Interviewer: The target is an RND transporter from Chloroflexales, possibly just one domain of it.

Target sequence: MSDRRENALHIPAAAVRSENGANVVSVVSTDKDGNQTVATQPVELGLRTSDQVEILSGLSDGQQVLVKE

Starting nanobody: QVKLEESGGGSVQTGGSLRLTCAASGRGASSHAMGWFRQAPGKEREFVSGISWNGGTTGYADSVKGRFTISRDNAKNTVDLQMNSLKPEDTAIYYCAAPRLVGFNTRPALYAYWGQGTQVTVSS

Modelled complex:
Amino acid sequence: MSDRRENALHIPAAAVRSENGANVVSVVSTDKDGNQTVATQPVELGLRTSDQVEILSGLSDGQQVLVKE
Amino acid sequence: QVKLEESGGGSVQTGGSLRLTCAASGRGASSHAMGWFRQAPGKEREFVSGISWNGGTTGYADSVKGRFTISRDNAKNTVDLQMNSLKPEDTAIYYCAAPRLVGFNTRPALYAYWGQGTQVTVSS
């Protein structure tokens, strides 16, 4: 049975932006030398509150998402 | 924009306990992950413990696992490090830090905001 899933991934609402009509987040990867690269990642949103938003697809647990100031 | 202040440092004997608190202020402080780092004289700053923006994920350096506990209270914008069973090798300046990320990392270079540090001294 697939009973291990359905831990909904939530991120701060401030981490999501709109780009060309799509919801996107910035995902950071760090190489072995400590250099960061940033990729724009389209995401599918679920339930949104004032502080956080559910991610239905496009992100995995453990991915590093930028928080905008 | 995020400001961090540590408190709770001091001197204790081996086997003792201390609780460090990192008070965060500034807009969006609760959206950042937080980490504790420490630096002993002559050594590089090293990761101690980290906690994700919402507290859902925590991590510990092997040297402190089972002895230290990280927690956060986003209503108060604080992150605490409970340090039990302290040893002389835990003596260091302890820093709290925050990256521009929702998750923590063990590398100090990935952290944008740093506190001033608090001294922890563990005597024999």
């Amino acid at each position: 049975m697939s009973d291990r899933r359905e831990n909904a991934l939530h991120i701060p609402a401030a981490a999501v932006r709109s780009e060309n009509g799509a919801n996107v987040v910035s995902v950071v990867s760090t190489d072995k030398d400590g250099n960061q690269t940033v990729a724009t990642q389209p995401v599918e949103l679920g339930l949104r509150t004032s502080d956080q938003v559910e991610i239905l697809s496009g992100l995995s647990d453990g991915q590093q998402v930028l928080v905008k100031e | 924009q995020v400001k961090l202040e540590e408190s709770g440092g001091g001197s204790v004997q081996t086997g003792g306990s201390l609780r460090l608190t990192c008070a965060a202020s500034g807009r969006g402080a609760s959206s950042h992950a937080m980490g504790w780092f420490r630096q002993a004289p002559g050594k590089e700053r090293e990761f101690v413990s980290g906690i994700s923006w919402n507290g859902g994920t925590t991590g510990y350096a092997d040297s402190v696992k089972g002895r230290f506990t990280i927690s956060r209270d986003n209503a108060k914008n604080t992150v605490d490090l409970q340090m039990n069973s302290l040893k002389p090798e835990d003596t260091a300046i302890y820093y709290c830090a925050a990256p521009r990320l929702v998750g923590f990392n063990t590398r100090p270079a990935l952290y944008a905001y740093w506190g001033q540090g608090t001294q922890v001294t563990v005597s024999s």

Designer: All the structures and binding outcomes here are computer predictions, not measurements.

Interviewer: With residues numbered sequentially along each chain, round one is G56V/L110Q. What happens?

Designer: It ranks level with the parent, the starting design, which stays. In CDR2, neither Gly56 nor valine holds a target contact. In CDR3, Leu110 lies against the target's Thr30 and Gln36, and glutamine hydrogen-bonds to both instead, apparently an even trade.

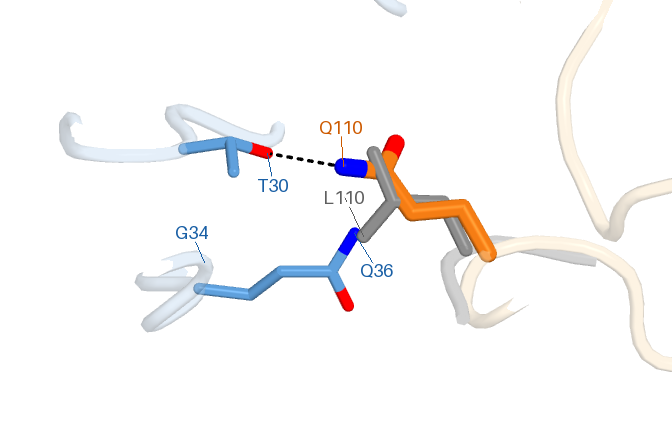
L110Q beside target Thr30, Gly34 and Gln36, with the old side chain gray, the new one orange and target residues blue. Only one of the repeated predictions is pictured each time, with dashes for its possible hydrogen bonds; the description keeps to bonds found in a majority of the models.

Interviewer: What about H32L, in CDR1?

Designer: Predicted binding is essentially unchanged, so the parent stays. Histidine and leucine both rest on the target's Val67, and the more hydrophobic side chain finds no additional partner.

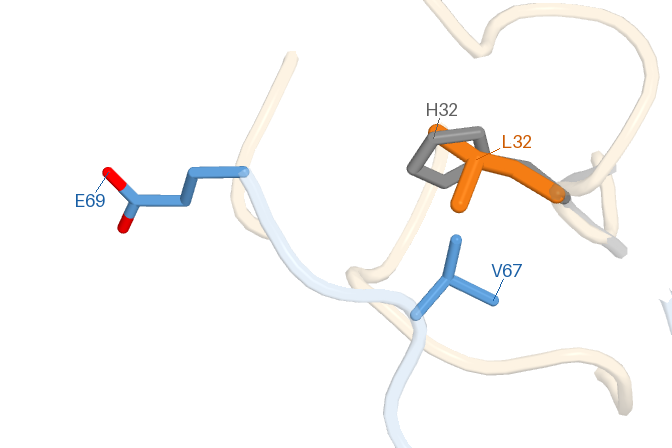
H32L with target Val67 and Glu69.

Interviewer: And W53F/L110M?

Designer: The ranking holds steady, and neither is kept. In CDR2, phenylalanine covers the same target residues as Trp53: His10, Ile11, Pro12 and Gln52. Met110 only grazes Thr30, Gln36 and Gln64. The binder's Asn54 gains a hydrogen bond to target Gln52 while its Phe104 loses one to Gln64, so the changes may cancel.

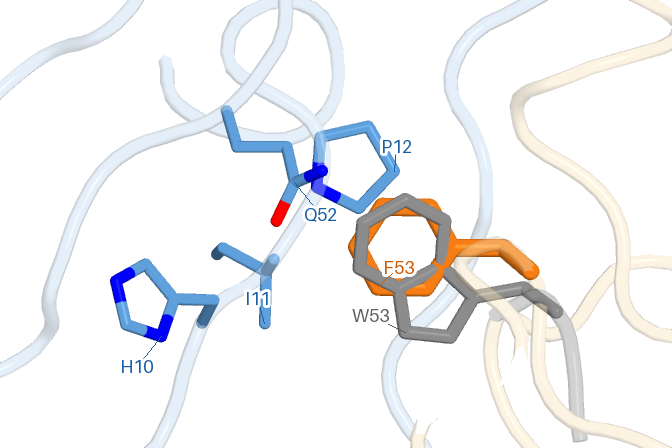
W53F with target His10, Ile11, Pro12 and Gln52.

Interviewer: What does R100W do in CDR3?

Designer: It is predicted to impair binding and is dropped. Arg100 pairs backbone to backbone with the target's Val67, whereas the variant cannot be placed reliably. A bulky, rigid ring may disturb that pairing, but no contacts are available to confirm it.

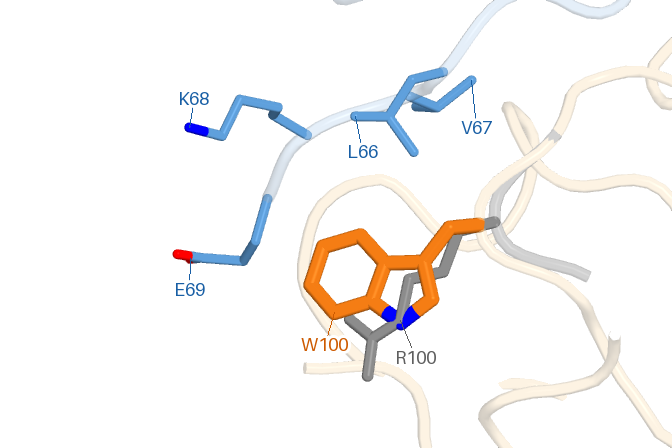
R100W near target Leu66, Val67, Lys68 and Glu69.

Interviewer: Next door, how does L101Y/V102T fare?

Designer: It is predicted to bind more tightly and becomes the parent. Leu101 sits against the target's Val28, Gln64 and Leu66. Tyrosine keeps Val28 and Leu66, and reaches Gln36 with a hydrogen bond. Thr102 retains valine's contact with target Pro12 and its backbone pairing with Val65, and adds a hydrogen bond to that backbone. The binder's Arg107 also picks up target Asp33 and Gly34. Both new side chains bring a hydroxyl while preserving packing, which plausibly helps, though neither can be credited alone.

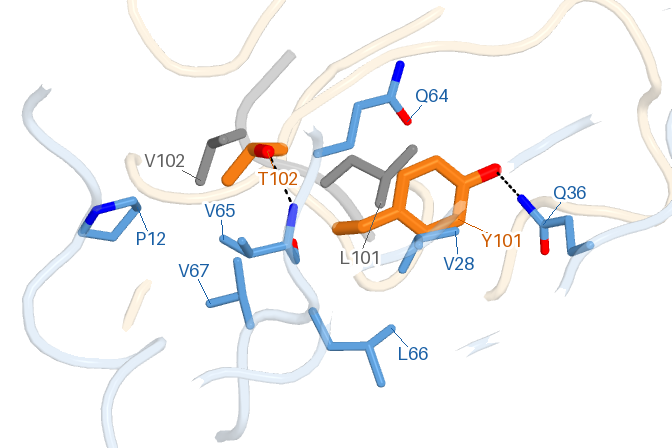
L101Y/V102T among target Pro12, Val28, Gln36 and Gln64 through Val67.

Interviewer: What comes of W53Y on that parent?

Designer: A poorer predicted binder, so tryptophan stays. Tyrosine keeps the target's Ile11 and Pro12 and hydrogen-bonds to the His10 backbone, but gives up Gln52. The binder's Arg107 also stops packing against target Asp33. Tryptophan and the earlier phenylalanine both reach Gln52, so that coverage may matter more than the new bond.

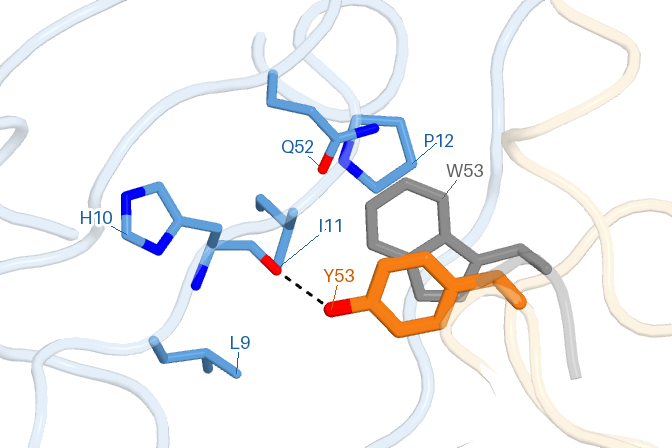
W53Y with target Leu9 through Pro12 and Gln52.

Interviewer: And S31N, in CDR1?

Designer: It ranks alongside the parent and is not adopted. Serine and asparagine both touch the target's Pro12 and Val67, and the amide finds no hydrogen-bond partner there.

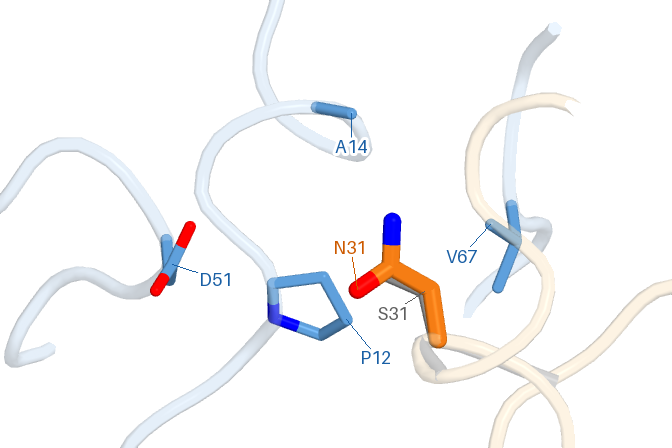
S31N with target Pro12, Ala14, Asp51 and Val67.

Interviewer: How about S30H/Y101E?

Designer: That ranks far lower and is discarded. The binder's Ser30 has no lasting target contact, while Tyr101 lies on Val28 and Leu66 and bonds to Gln36. The variant has no dependable docked position. Putting a charge against hydrophobic residues is the likelier cost, but His30 could contribute.

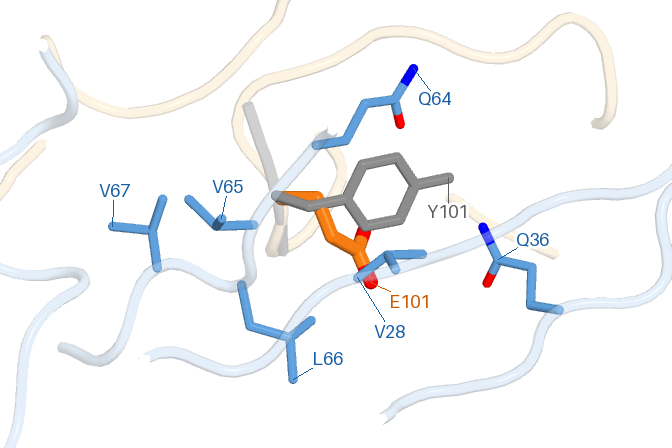
Y101E laid onto the parent's pose, near target Val28, Gln36 and Gln64 through Val67.

Interviewer: What follows from R107S/L110F, both in CDR3?

Designer: The pair is predicted to bind more weakly, so the parent stands. Arg107 lies along the target's Asp33 and Gly34 and hydrogen-bonds to the Asp33 backbone, and serine loses all of this. Phe110 meets target Gln36 just as leucine does. That points to the shortened side chain at 107, without isolating it.

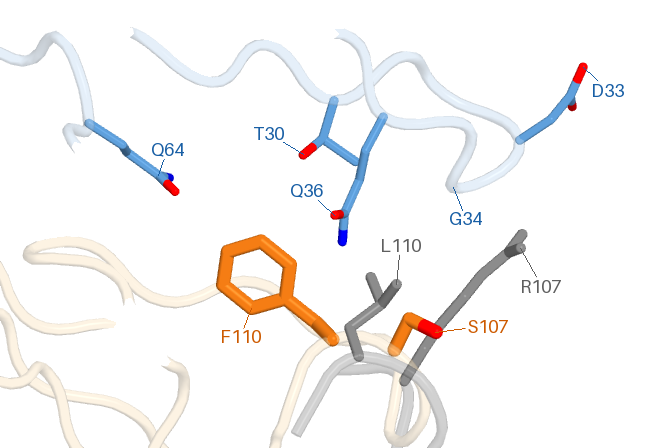
R107S/L110F with target Thr30, Asp33, Gly34, Gln36 and Gln64.

Interviewer: And G28K/S31Y, both in CDR1?

Designer: It ranks lower and is set aside. The binder's Gly28 makes no persistent contact, and Ser31 touches target Pro12 and Val67. The variant's placement is too uncertain to read. Losing glycine's flexibility or adding bulk at 31 could each be responsible.

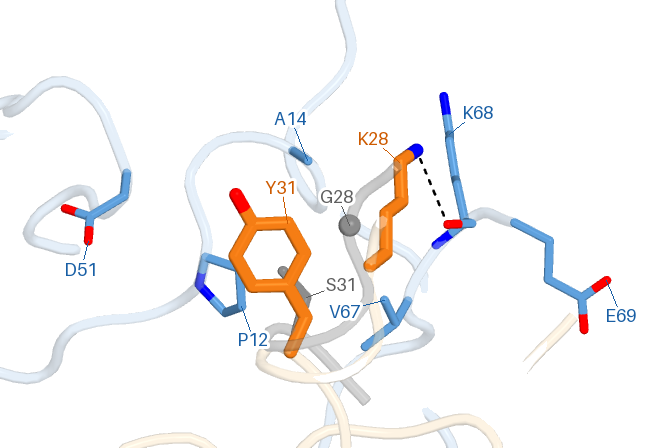
G28K/S31Y near target Pro12, Ala14, Asp51 and Val67 through Glu69.

Interviewer: What about G103L, in CDR3?

Designer: It is a much poorer predicted binder, and glycine stays. Gly103 only brushes the target's Gln64, and with leucine no convincing complex emerges. So slight a contact cannot explain the drop. Perhaps the loop needs glycine's backbone freedom, or lacks room for a side chain.

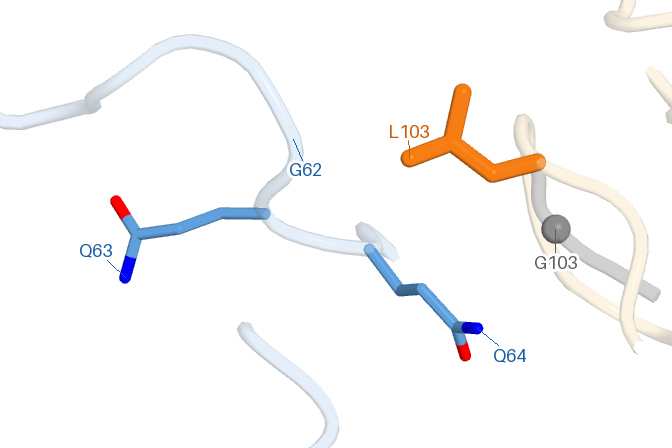
G103L with target Gly62, Gln63 and Gln64.

Interviewer: H32L comes up again, now alongside Tyr101 and Thr102. What is the result?

Designer: This time it is predicted to improve binding, and it joins the parent. His32 touches the target's Val67 and hydrogen-bonds to Glu69. Leucine gives up that bond but contacts both Val67 and Lys68. The binder's Arg27 and Arg100 gain backbone hydrogen bonds with Lys68, though Tyr101 loses target Leu66 and Arg107 its packing on Asp33. A closer fit to the target's tail may explain the gain. Evidently a substitution's effect can depend on the rest of the binder.

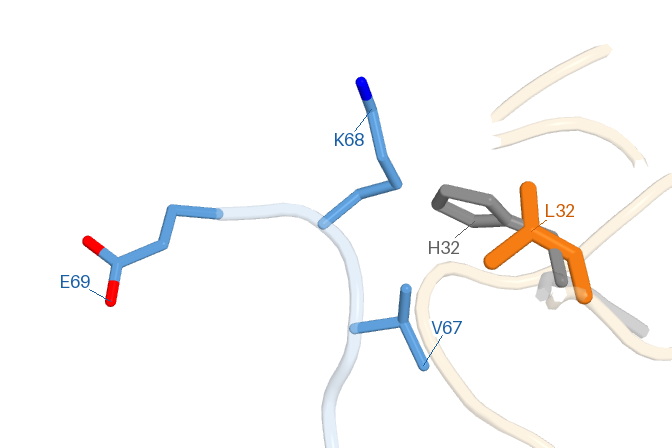
H32L with target Val67, Lys68 and Glu69.

Interviewer: What does R107F do?

Designer: It ranks far higher and is carried forward. In this parent, Arg107 rests only on the target's Gly34. Phenylalanine spreads across Thr30, Asp33 and Gly34, while the binder's Tyr101 regains Leu66 and leaves Gln64. Glycine leaves the backbone exposed, so a flat ring can probably lie closer on this loop than a flexible, charged chain.

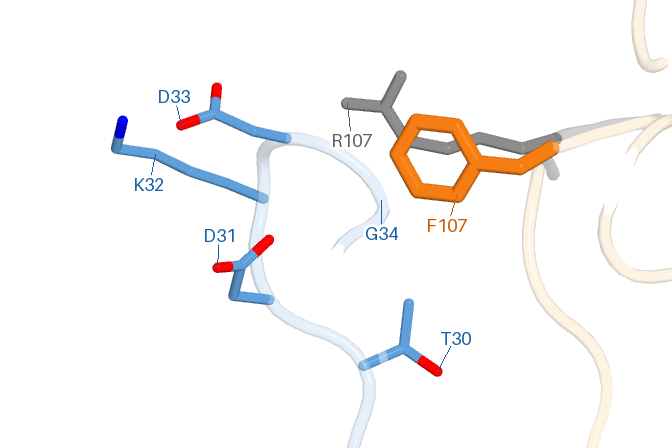
R107F with target Thr30 through Gly34.

Interviewer: And R27Q/F107H?

Designer: Predicted binding is much weaker, so both are rejected. In CDR1, Gln27 keeps arginine's backbone hydrogen bond to the target's Lys68. His107 merely skims target Lys32 and Gly34, losing phenylalanine's broad contact, and the binder's Tyr101 slips from Leu66 back to Gln64. The smaller, more polar ring is the likely cause, although the lost charge at 27 may count too.

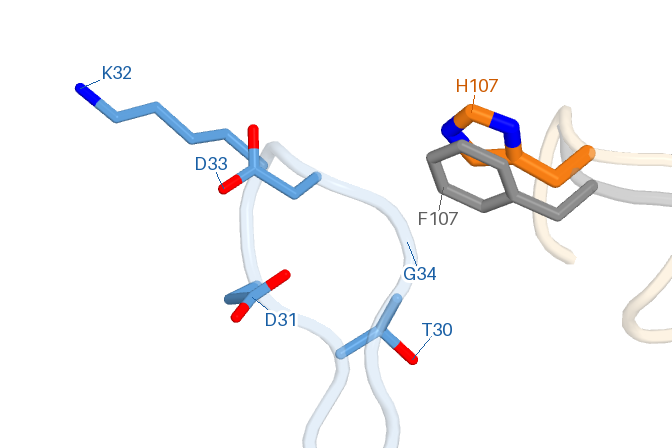
F107H with target Thr30 through Gly34.

Interviewer: How does Y101H/G103D do?

Designer: It falls far lower in the ranking and is not kept. In the parent, Tyr101 spans the target's Val28, Gln36 and Leu66, and Gly103 grazes Gln64. The variant settles into no trustworthy pose. Histidine offers less hydrophobic surface, and replacing the glycine has already proved costly, so either could be to blame.

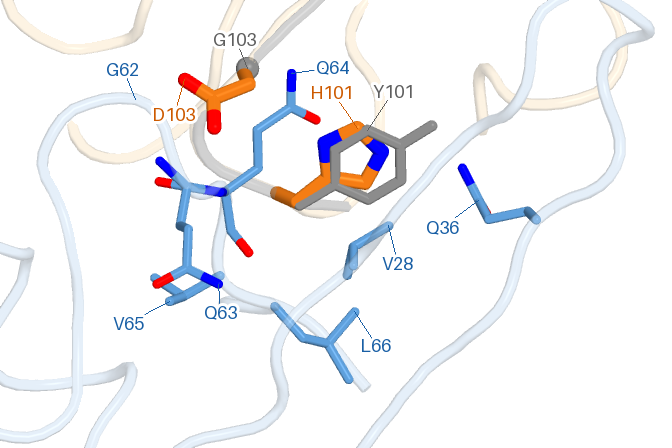
Y101H/G103D laid onto the parent's pose, near target Val28, Gln36 and Gly62 through Leu66.

Interviewer: What about S31Y/L110Y?

Designer: It is predicted to impair binding greatly, and the parent remains. Tyr31 keeps serine's partners and adds the target's Asp51. Tyr110 keeps leucine's Gln36 and adds Val28 and a hydrogen bond to Gln64. The binder's Arg100 and Tyr101 gain contacts too, but Tyr101 no longer packs against target Gln36. The added contacts do not explain the drop, though Tyr110 may be crowding Tyr101.

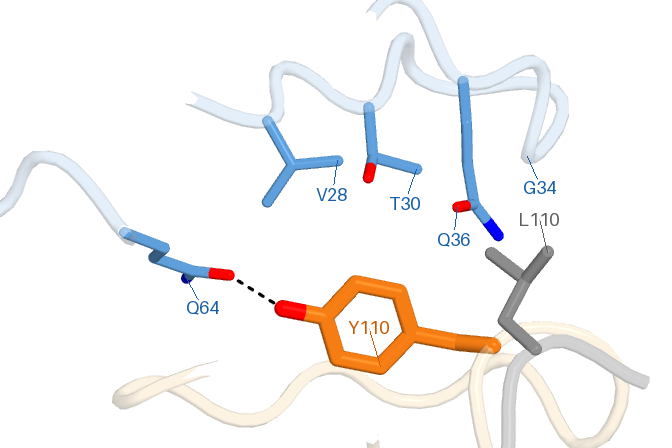
L110Y with target Val28, Thr30, Gly34, Gln36 and Gln64.

Interviewer: Which design is best overall?

Designer: The one carrying H32L/L101Y/V102T/R107F. It ranks far higher than the start, and its interface is modelled with confidence.

Its sequence is: QVKLEESGGGSVQTGGSLRLTCAASGRGASSLAMGWFRQAPGKEREFVSGISWNGGTTGYADSVKGRFTISRDNAKNTVDLQMNSLKPEDTAIYYCAAPRYTGFNTFPALYAYWGQGTQVTVSS

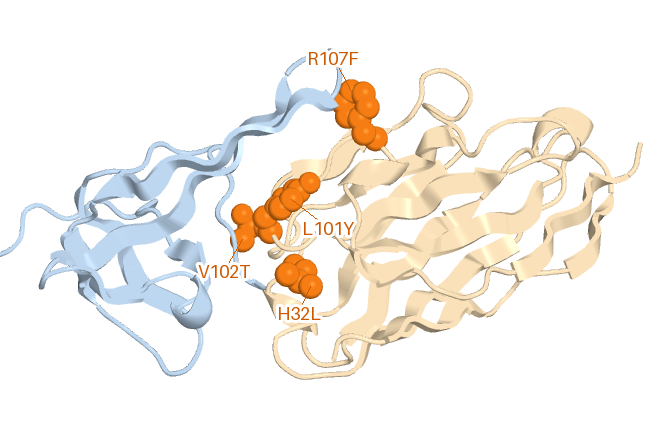
The whole final complex, with the target pale blue, the binder pale orange and side chains that differ from the start as orange spheres.

Interviewer: So what does this target want from a binder?

Designer: The predictions favor a CDR3 that pairs its backbone with the target's C-terminal stretch, through Arg100 to Val67 and Lys68, and Thr102 to Val65. Between them, tyrosine at 101 suits target Val28 and Leu66 while bonding to Gln36, and at 102 a small branched side chain with a hydroxyl fits beside target Pro12. The largest single gain comes from a hydrophobic ring at 107, lying across the target's Thr30, Asp33 and Gly34.

In the other loops, they favor leucine at 32 against target Val67 and Lys68, at least with Tyr101 and Thr102 present, and an aromatic at 53 that covers target Ile11, Pro12 and Gln52. Binder position 31 accepts serine or asparagine, and 110 appears to tolerate leucine, glutamine or methionine.

The predictions argue against tryptophan at 100, tyrosine at 53 and replacing Gly103. With less certainty, because these come only in pairs, they also disfavor glutamate or histidine at 101, serine or histidine at 107, and bulky aromatics at 31 or 110.